# Mutating a minibinder against a DUF1330 protein

How does a small protein grip a surface where charged and polar side chains lie among methionine and aromatic rings? It has to cover the nonpolar groups while leaving the charges with partners or access to water. This site, on a DUF1330 domain-containing protein from Bacteroidota, poses that problem for a 73-residue minibinder.

Target sequence: MDDYIINVGKIEEWQMIKDIPSLDELFQRAKRVLVGGGTVALVREQRDGTSYRFEEFTNLDDFETYKRNVYKYLVE

Starting binder: SYSTKEKLRILYEVEDRLEKRFGKKFNKLSEEEAERAAQEELEKMGIPLFDSEEEARNFQKVFPGFPFKAANQ

Co-folded model of the target and the binder:
Amino acid sequence: MDDYIINVGKIEEWQMIKDIPSLDELFQRAKRVLVGGGTVALVREQRDGTSYRFEEFTNLDDFETYKRNVYKYLVE
Amino acid sequence: SYSTKEKLRILYEVEDRLEKRFGKKFNKLSEEEAERAAQEELEKMGIPLFDSEEEARNFQKVFPGFPFKAANQ
Repeated sequence: MDDYIINVGKIEEWQMIKDIPSLDELFQRAKRVLVGGGTVALVREQRDGTSYRFEEFTNLDDFETYKRNVYKYLVE
Repeated sequence: SYSTKEKLRILYEVEDRLEKRFGKKFNKLSEEEAERAAQEELEKMGIPLFDSEEEARNFQKVFPGFPFKAANQ
């Protein structure tokens, strides 16, 4: 079972330009990983290409809460 | 106060300053060390980033993963 890695900096870029299709695709892929018993990890990528892993989800409820917060901001 | 886009730019700038200051050690800082260093950078910039602790917590729910809490007291 592989981890699915989400770079939150990329989500922030998509939030700023309201690229909803890209957000939708990412969250659909992450949901499939969680349903399949995998882990979704949040990272923040640094300029040198390394990443700081700060959050892991293994259940849908916690991840859906994060997703809701991401999309809530787009309404404004 | 600052718009959300302005707050993100400021936090990216703080992150850039910390990465320059600590180099490869940046990823090894404890949460407390990173928080202290970030507050030092915000103070140097003279910026009260948030009006309340509640605002800071809500912001972090949407934009998580900065290695520091951007608390304004």

Every structure and outcome here comes from computation, with no experiment behind it. Mutations are always in the binder, and target residues are labelled as such. Each variant is compared with the parent, the best design so far.

1. Asn27Gly + Pro64Ser scores below the starting design. No reliable complex is predicted. In the parent, Asn27 hydrogen-bonds to target Gln46 and Thr50, while loop residue Pro64 rests against target Phe54 and Tyr66 and makes a backbone hydrogen bond to target Arg44. Either mutation could be responsible.

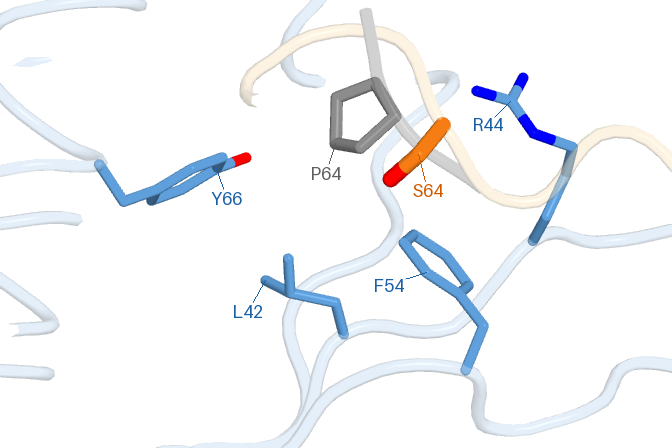
Pro64Ser near target Arg44, Phe54 and Tyr66, with the old side chain gray, the new one orange and target residues blue. Here and below, any dashes link polar atoms that lie close in one sampled model; some don't hold up in repeat predictions, and the text doesn't count them.

2. Thr4Trp + Glu31Pro is strongly favored by the calculation and becomes the parent. In helix 1, Thr4 meets only target Tyr73, whereas tryptophan also reaches target Gln15 and Met16. Binder Lys5 and Arg9 now contact that methionine too, with Lys5 hydrogen-bonding to its backbone. Position 31, in helix 3, has no consistent contact, so the broad indole ring is the likelier cause, though this variant cannot separate the two.

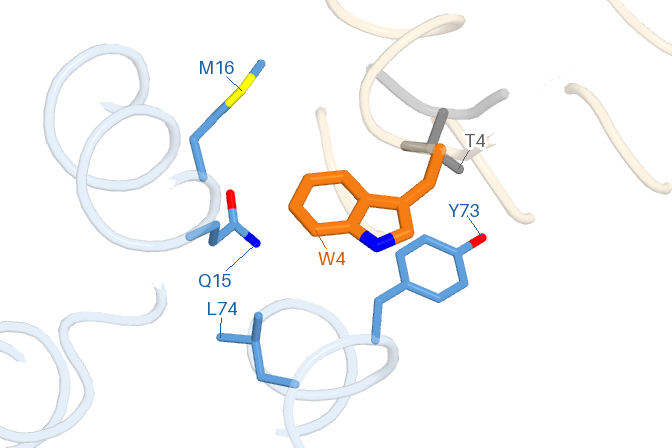
Thr4Trp beside target Gln15, Met16 and Tyr73.

3. Asp16Glu + Glu19Lys ranks about level with the parent, which is retained. Either acid at position 16 in helix 1 forms a salt bridge with target Arg47. Position 19 trades its own bridge to that arginine for a hydrogen bond to target Gln46, apparently a tolerable exchange.

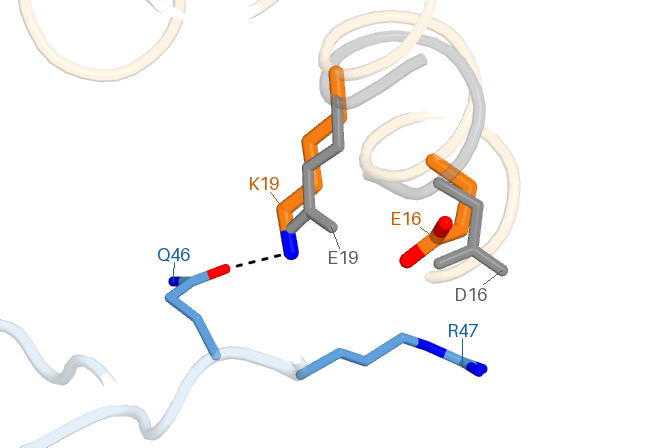
Asp16Glu and Glu19Lys with target Gln46 and Arg47.

4. Phe26Thr + Val62Tyr + Phe66Trp is predicted to destabilize the complex greatly. Position 26 loses a marginal contact, but Tyr62 adds a hydrogen bond to target Lys72 and Trp66 stays against target Arg44. Elsewhere, binder Phe63 leaves target Glu12 and Gln15, and binder Arg9 leaves target Met16. The larger rings may displace neighbouring contacts.

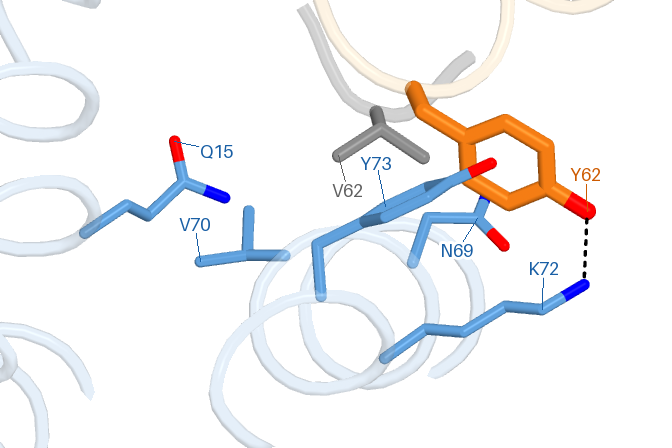
Val62Tyr among target Asn69, Lys72 and Tyr73.

5. Phe63Ser + Pro64Val ranks far lower, and its binding mode is uncertain. The parent's Phe63 lies against target Glu12, Gln15 and Tyr73. Removing that ring together with the backbone restraint of proline probably costs the loop both contact surface and shape.

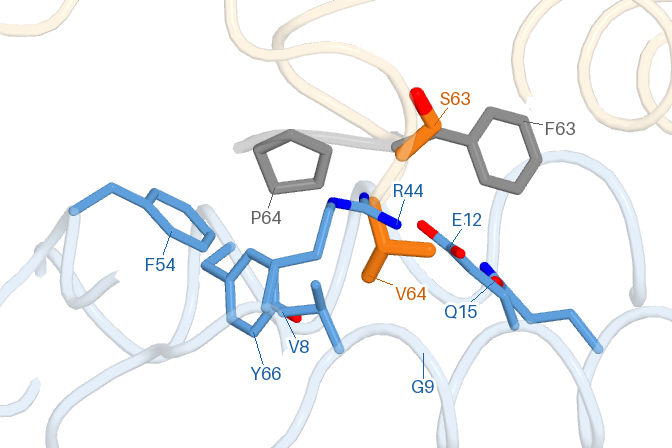
Phe63Ser and Pro64Val overlaid on the parent's pose, near target Glu12, Gln15, Phe54 and Tyr66.

6. Trp4Thr + Phe66Leu is heavily disfavored, with no dependable placement on the target. It removes the indole that spans target Gln15, Met16 and Tyr73, along with the loop ring against target Arg44. Aromatic faces suit arginine's flat, charged group, so both losses could matter.

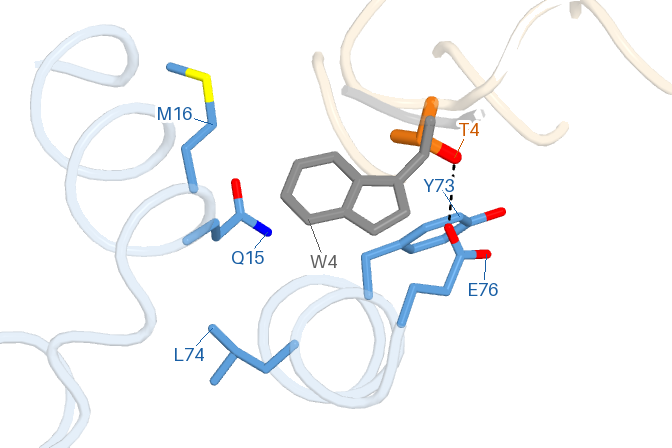
Trp4Thr next to target Gln15, Met16 and Tyr73.

7. Asp16Ser + Glu19Leu + Phe63His scores far below the parent. Both acids that pair with target Arg47 are gone, and the loop's Phe63 becomes smaller and more polar. The predicted complex is too uncertain to show which loss dominates.

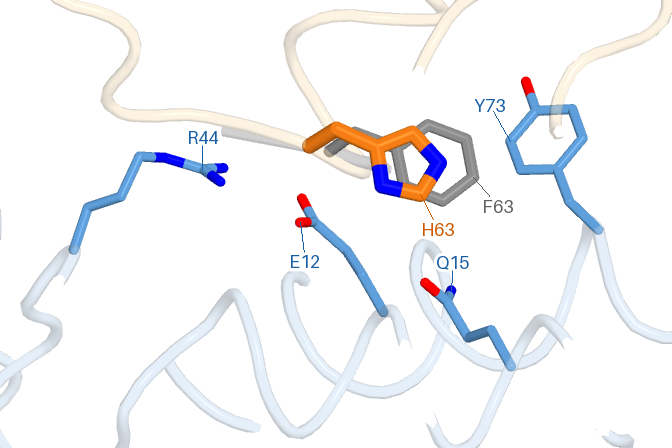
Phe63His with target Glu12, Gln15 and Tyr73.

8. Asp16Leu is predicted to weaken binding sharply. Leucine still touches target Arg47 but cannot form a salt bridge. Further along helix 1, Trp4 loses target Gln15, Arg9 loses target Met16, and Lys5 loses its hydrogen bond to that methionine. This single mutation suggests that the charge pair helps seat the whole helix.

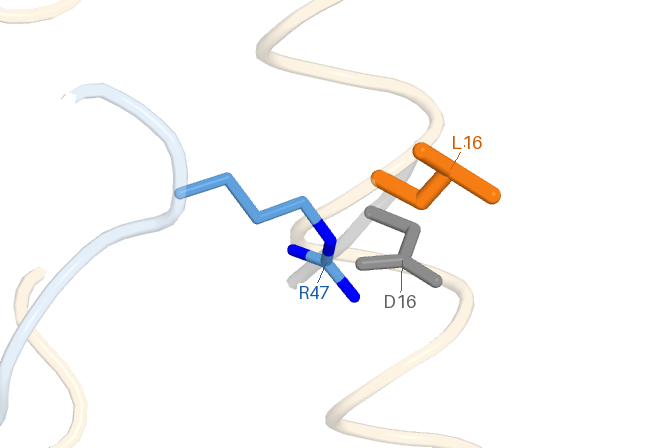
Asp16Leu beside target Arg47.

9. Leu8Met + Phe26Gln + Phe59Pro ranks much lower and yields no trustworthy complex. The parent's Leu8 sits against target Glu12 and Met16, while both phenylalanines only graze the target. Proline may disrupt helix 4, so damage to the binder's own fold is one possible explanation.

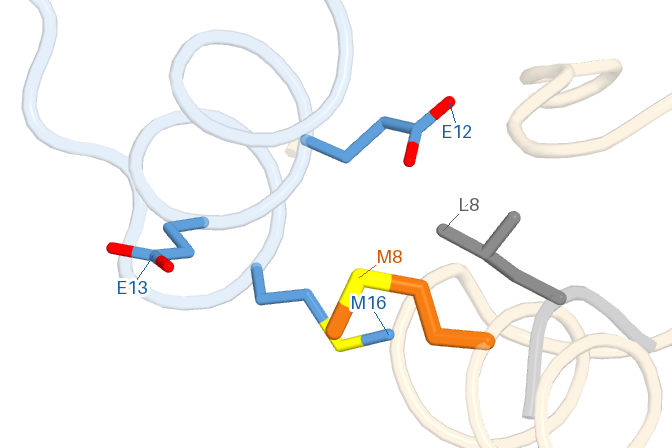
Leu8Met superimposed on the parent's pose, near target Glu12 and Met16.

10. Lys61Leu + Val62Glu is disfavored by the calculation. In helix 4, Glu62 gains a salt bridge to target Lys72 and a hydrogen bond to target Tyr73. However, Leu61 scarcely reaches target Asn69, binder Arg9 loses target Met16, and binder Phe63 loses target Gln15. New polar bonds apparently need not repay lost packing.

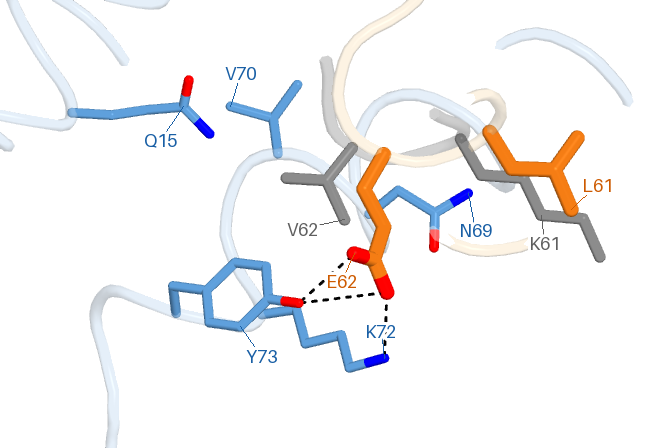
Lys61Leu and Val62Glu near target Asn69, Lys72 and Tyr73.

11. Arg9Gln + Lys61Ile scores below the parent. The new side chains keep their respective partners, target Met16 and Asn69, but binder Val62, Phe63 and Pro64 each lose a contact. The cost may therefore be indirect, arising from how the end of helix 4 and the loop sit.

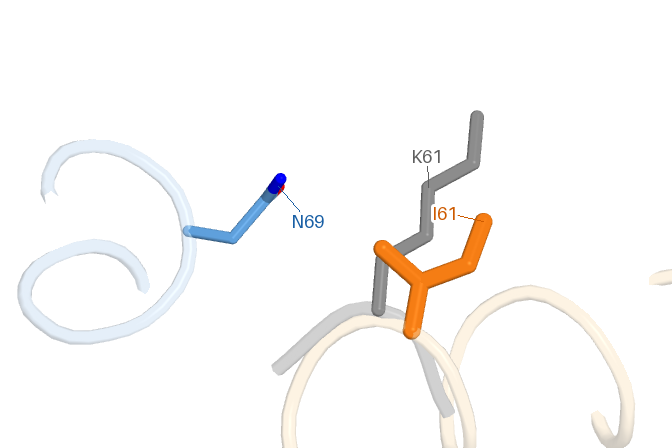
Lys61Ile next to target Asn69.

12. Arg9Lys + Pro48Asn + Glu55Asp ranks higher, and all three mutations are carried forward. Lys9 lies against target Met16 as arginine does, while positions 48 (loop) and 55 (helix 4) have no lasting target contact. Binder Phe63 even loses target Glu12, so the contacts do not explain the gain.

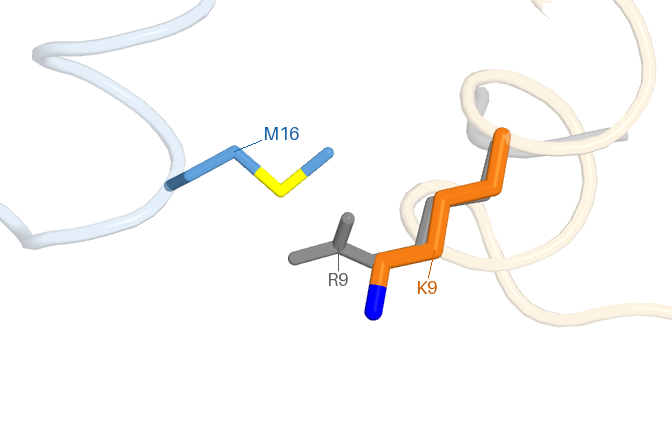
Arg9Lys beside target Met16.

13. Leu8Phe + Glu15Asn + Glu19Lys is strongly disfavored, and the binder cannot be placed reliably. Phenylalanine may crowd the space that Leu8 fills beside target Glu12 and Met16. Helix 1 also sheds two acids near target Arg44 and Arg47, which could worsen the charge match.

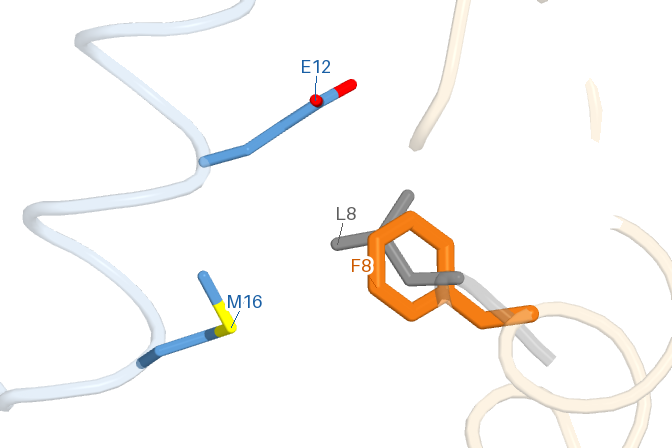
Leu8Phe with target Glu12 and Met16.

14. Lys69Leu is predicted to stabilize the complex and joins the parent. Neither side chain at this loop position makes a persistent target contact, but nearby binder Pro67 now meets target Tyr52. The benefit is plausibly indirect, through a change in the loop's conformation.

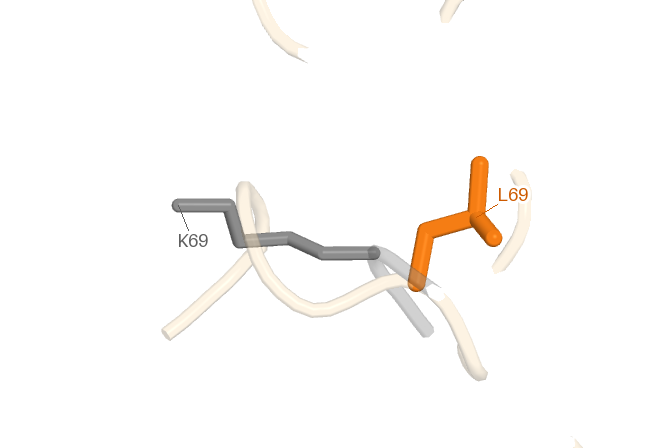
Lys69Leu, with no target residue close enough to draw.

15. Lys9Arg + Pro31Lys + Phe66Leu ranks lower. Arg9 still meets target Met16, Leu66 still meets target Arg44, and position 31 remains without a stable partner. Target Tyr52 loses its packing with binder Pro67 and gains a hydrogen bond from the backbone of binder Gly65, perhaps a poorer loop arrangement.

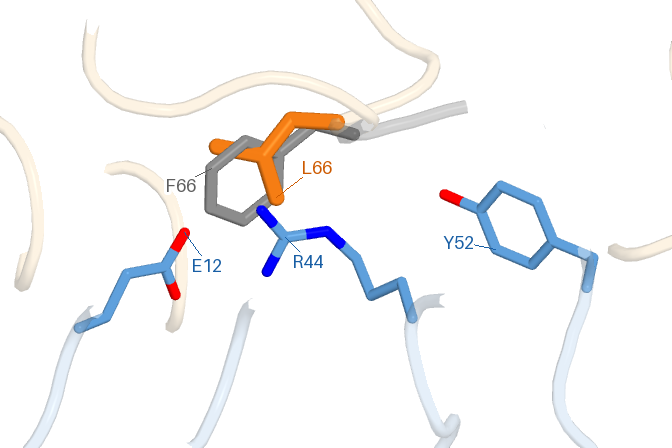
Phe66Leu among target Glu12, Arg44 and Tyr52.

16. Trp4Thr + Asp55Glu is predicted to weaken binding considerably. Threonine keeps target Tyr73 but gives up target Gln15 and Met16, which also lose their contacts with binder Phe63 and Lys9. Position 55 has no regular target partner, so the missing indole is the more probable cause.

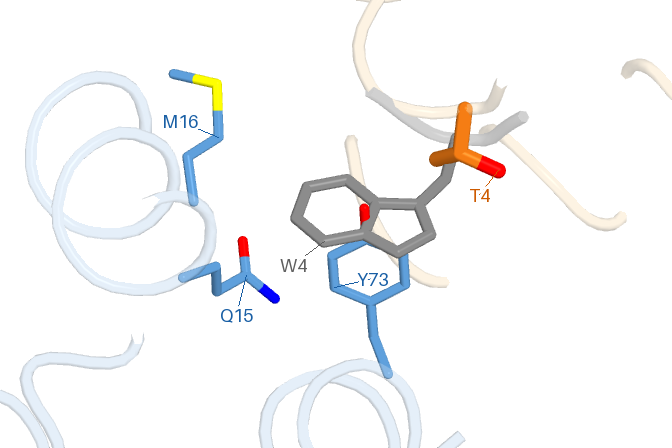
Trp4Thr near target Gln15, Met16 and Tyr73.

17. Asp16Glu + Asn27Asp leaves the ranking essentially unchanged and is not adopted. Glutamate again preserves the salt bridge to target Arg47. In helix 2, position 27 loses its hydrogen bond to target Asp48 and only brushes target Gln46, suggesting that this bond contributes little.

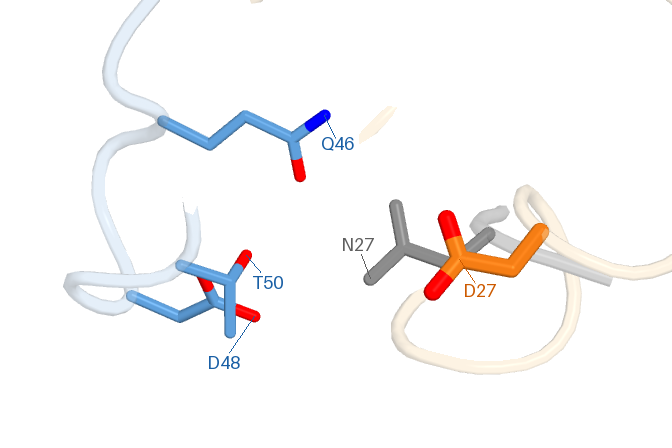
Asn27Asp with target Gln46, Asp48 and Thr50.

18. Tyr12Phe + Pro64Phe + Pro67Ala scores far below the parent, with no well-defined complex. It deletes the hydroxyl that bonds to target Glu12 and replaces the prolines lying against target Phe54, Tyr66 and Tyr52. Proline rings pack well on aromatic faces and stiffen loops, but the individual costs are unresolved.

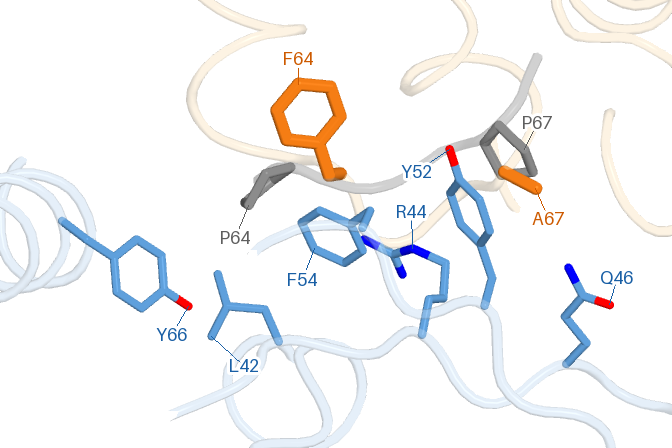
Pro64Phe and Pro67Ala overlaid on the parent's pose, near target Tyr52, Phe54 and Tyr66.

19. Trp4Tyr ranks far lower. Like threonine, tyrosine contacts target Tyr73 without reaching target Gln15 or Met16, and binder Phe63 and Lys5 lose their packing on those two residues. This mutation isolates position 4: an aromatic ring alone is insufficient, and the breadth of the indole seems to matter.

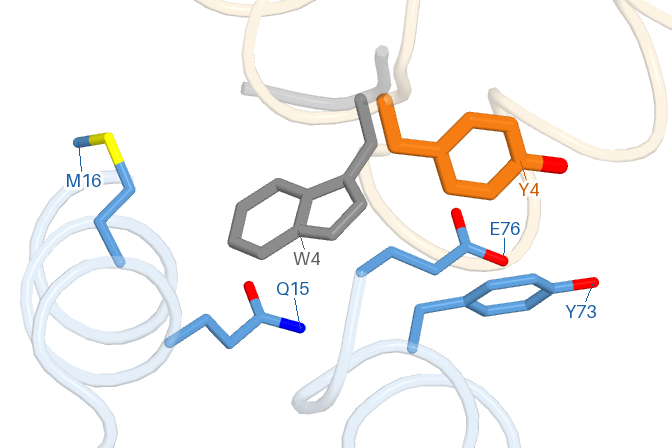
Trp4Tyr beside target Gln15, Met16 and Tyr73.

The best design is variant 14, which carries Thr4Trp + Arg9Lys + Glu31Pro + Pro48Asn + Glu55Asp + Lys69Leu. It ranks far above the start, and its interface is predicted with confidence.

Final binder: SYSWKEKLKILYEVEDRLEKRFGKKFNKLSPEEAERAAQEELEKMGINLFDSEEDARNFQKVFPGFPFLAANQ

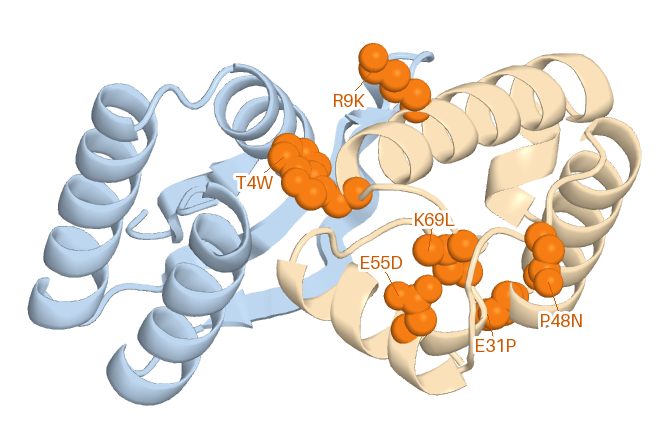
The final complex, with the target pale blue, the binder pale orange and side chains that differ from the start as orange spheres.

Against this target, the predictions favor a first helix held at both ends. Position 4 calls for tryptophan across target Gln15, Met16 and Tyr73, and position 16 for an acid, either aspartate or glutamate, facing target Arg47. These preferences have the firmest support, since single mutations test both positions. Between them, binder Lys5, Leu8 and Lys9 gather around target Met16, and binder Tyr12 hydrogen-bonds to target Glu12.

On the evidence of combined mutations, the predictions also favor keeping Lys61 and compact Val62 by target Asn69, followed by a loop of aromatic rings and prolines. That loop sets Phe63 on target Gln15 and Tyr73, Pro64 on target Phe54 and Tyr66, and Phe66 on target Arg44. With leucine at binder position 69, Pro67 also reaches target Tyr52. The changes to avoid are a smaller residue at position 4, loss of the charge at 16, removal of these loop rings, and new polar bonds that come at the expense of existing packing.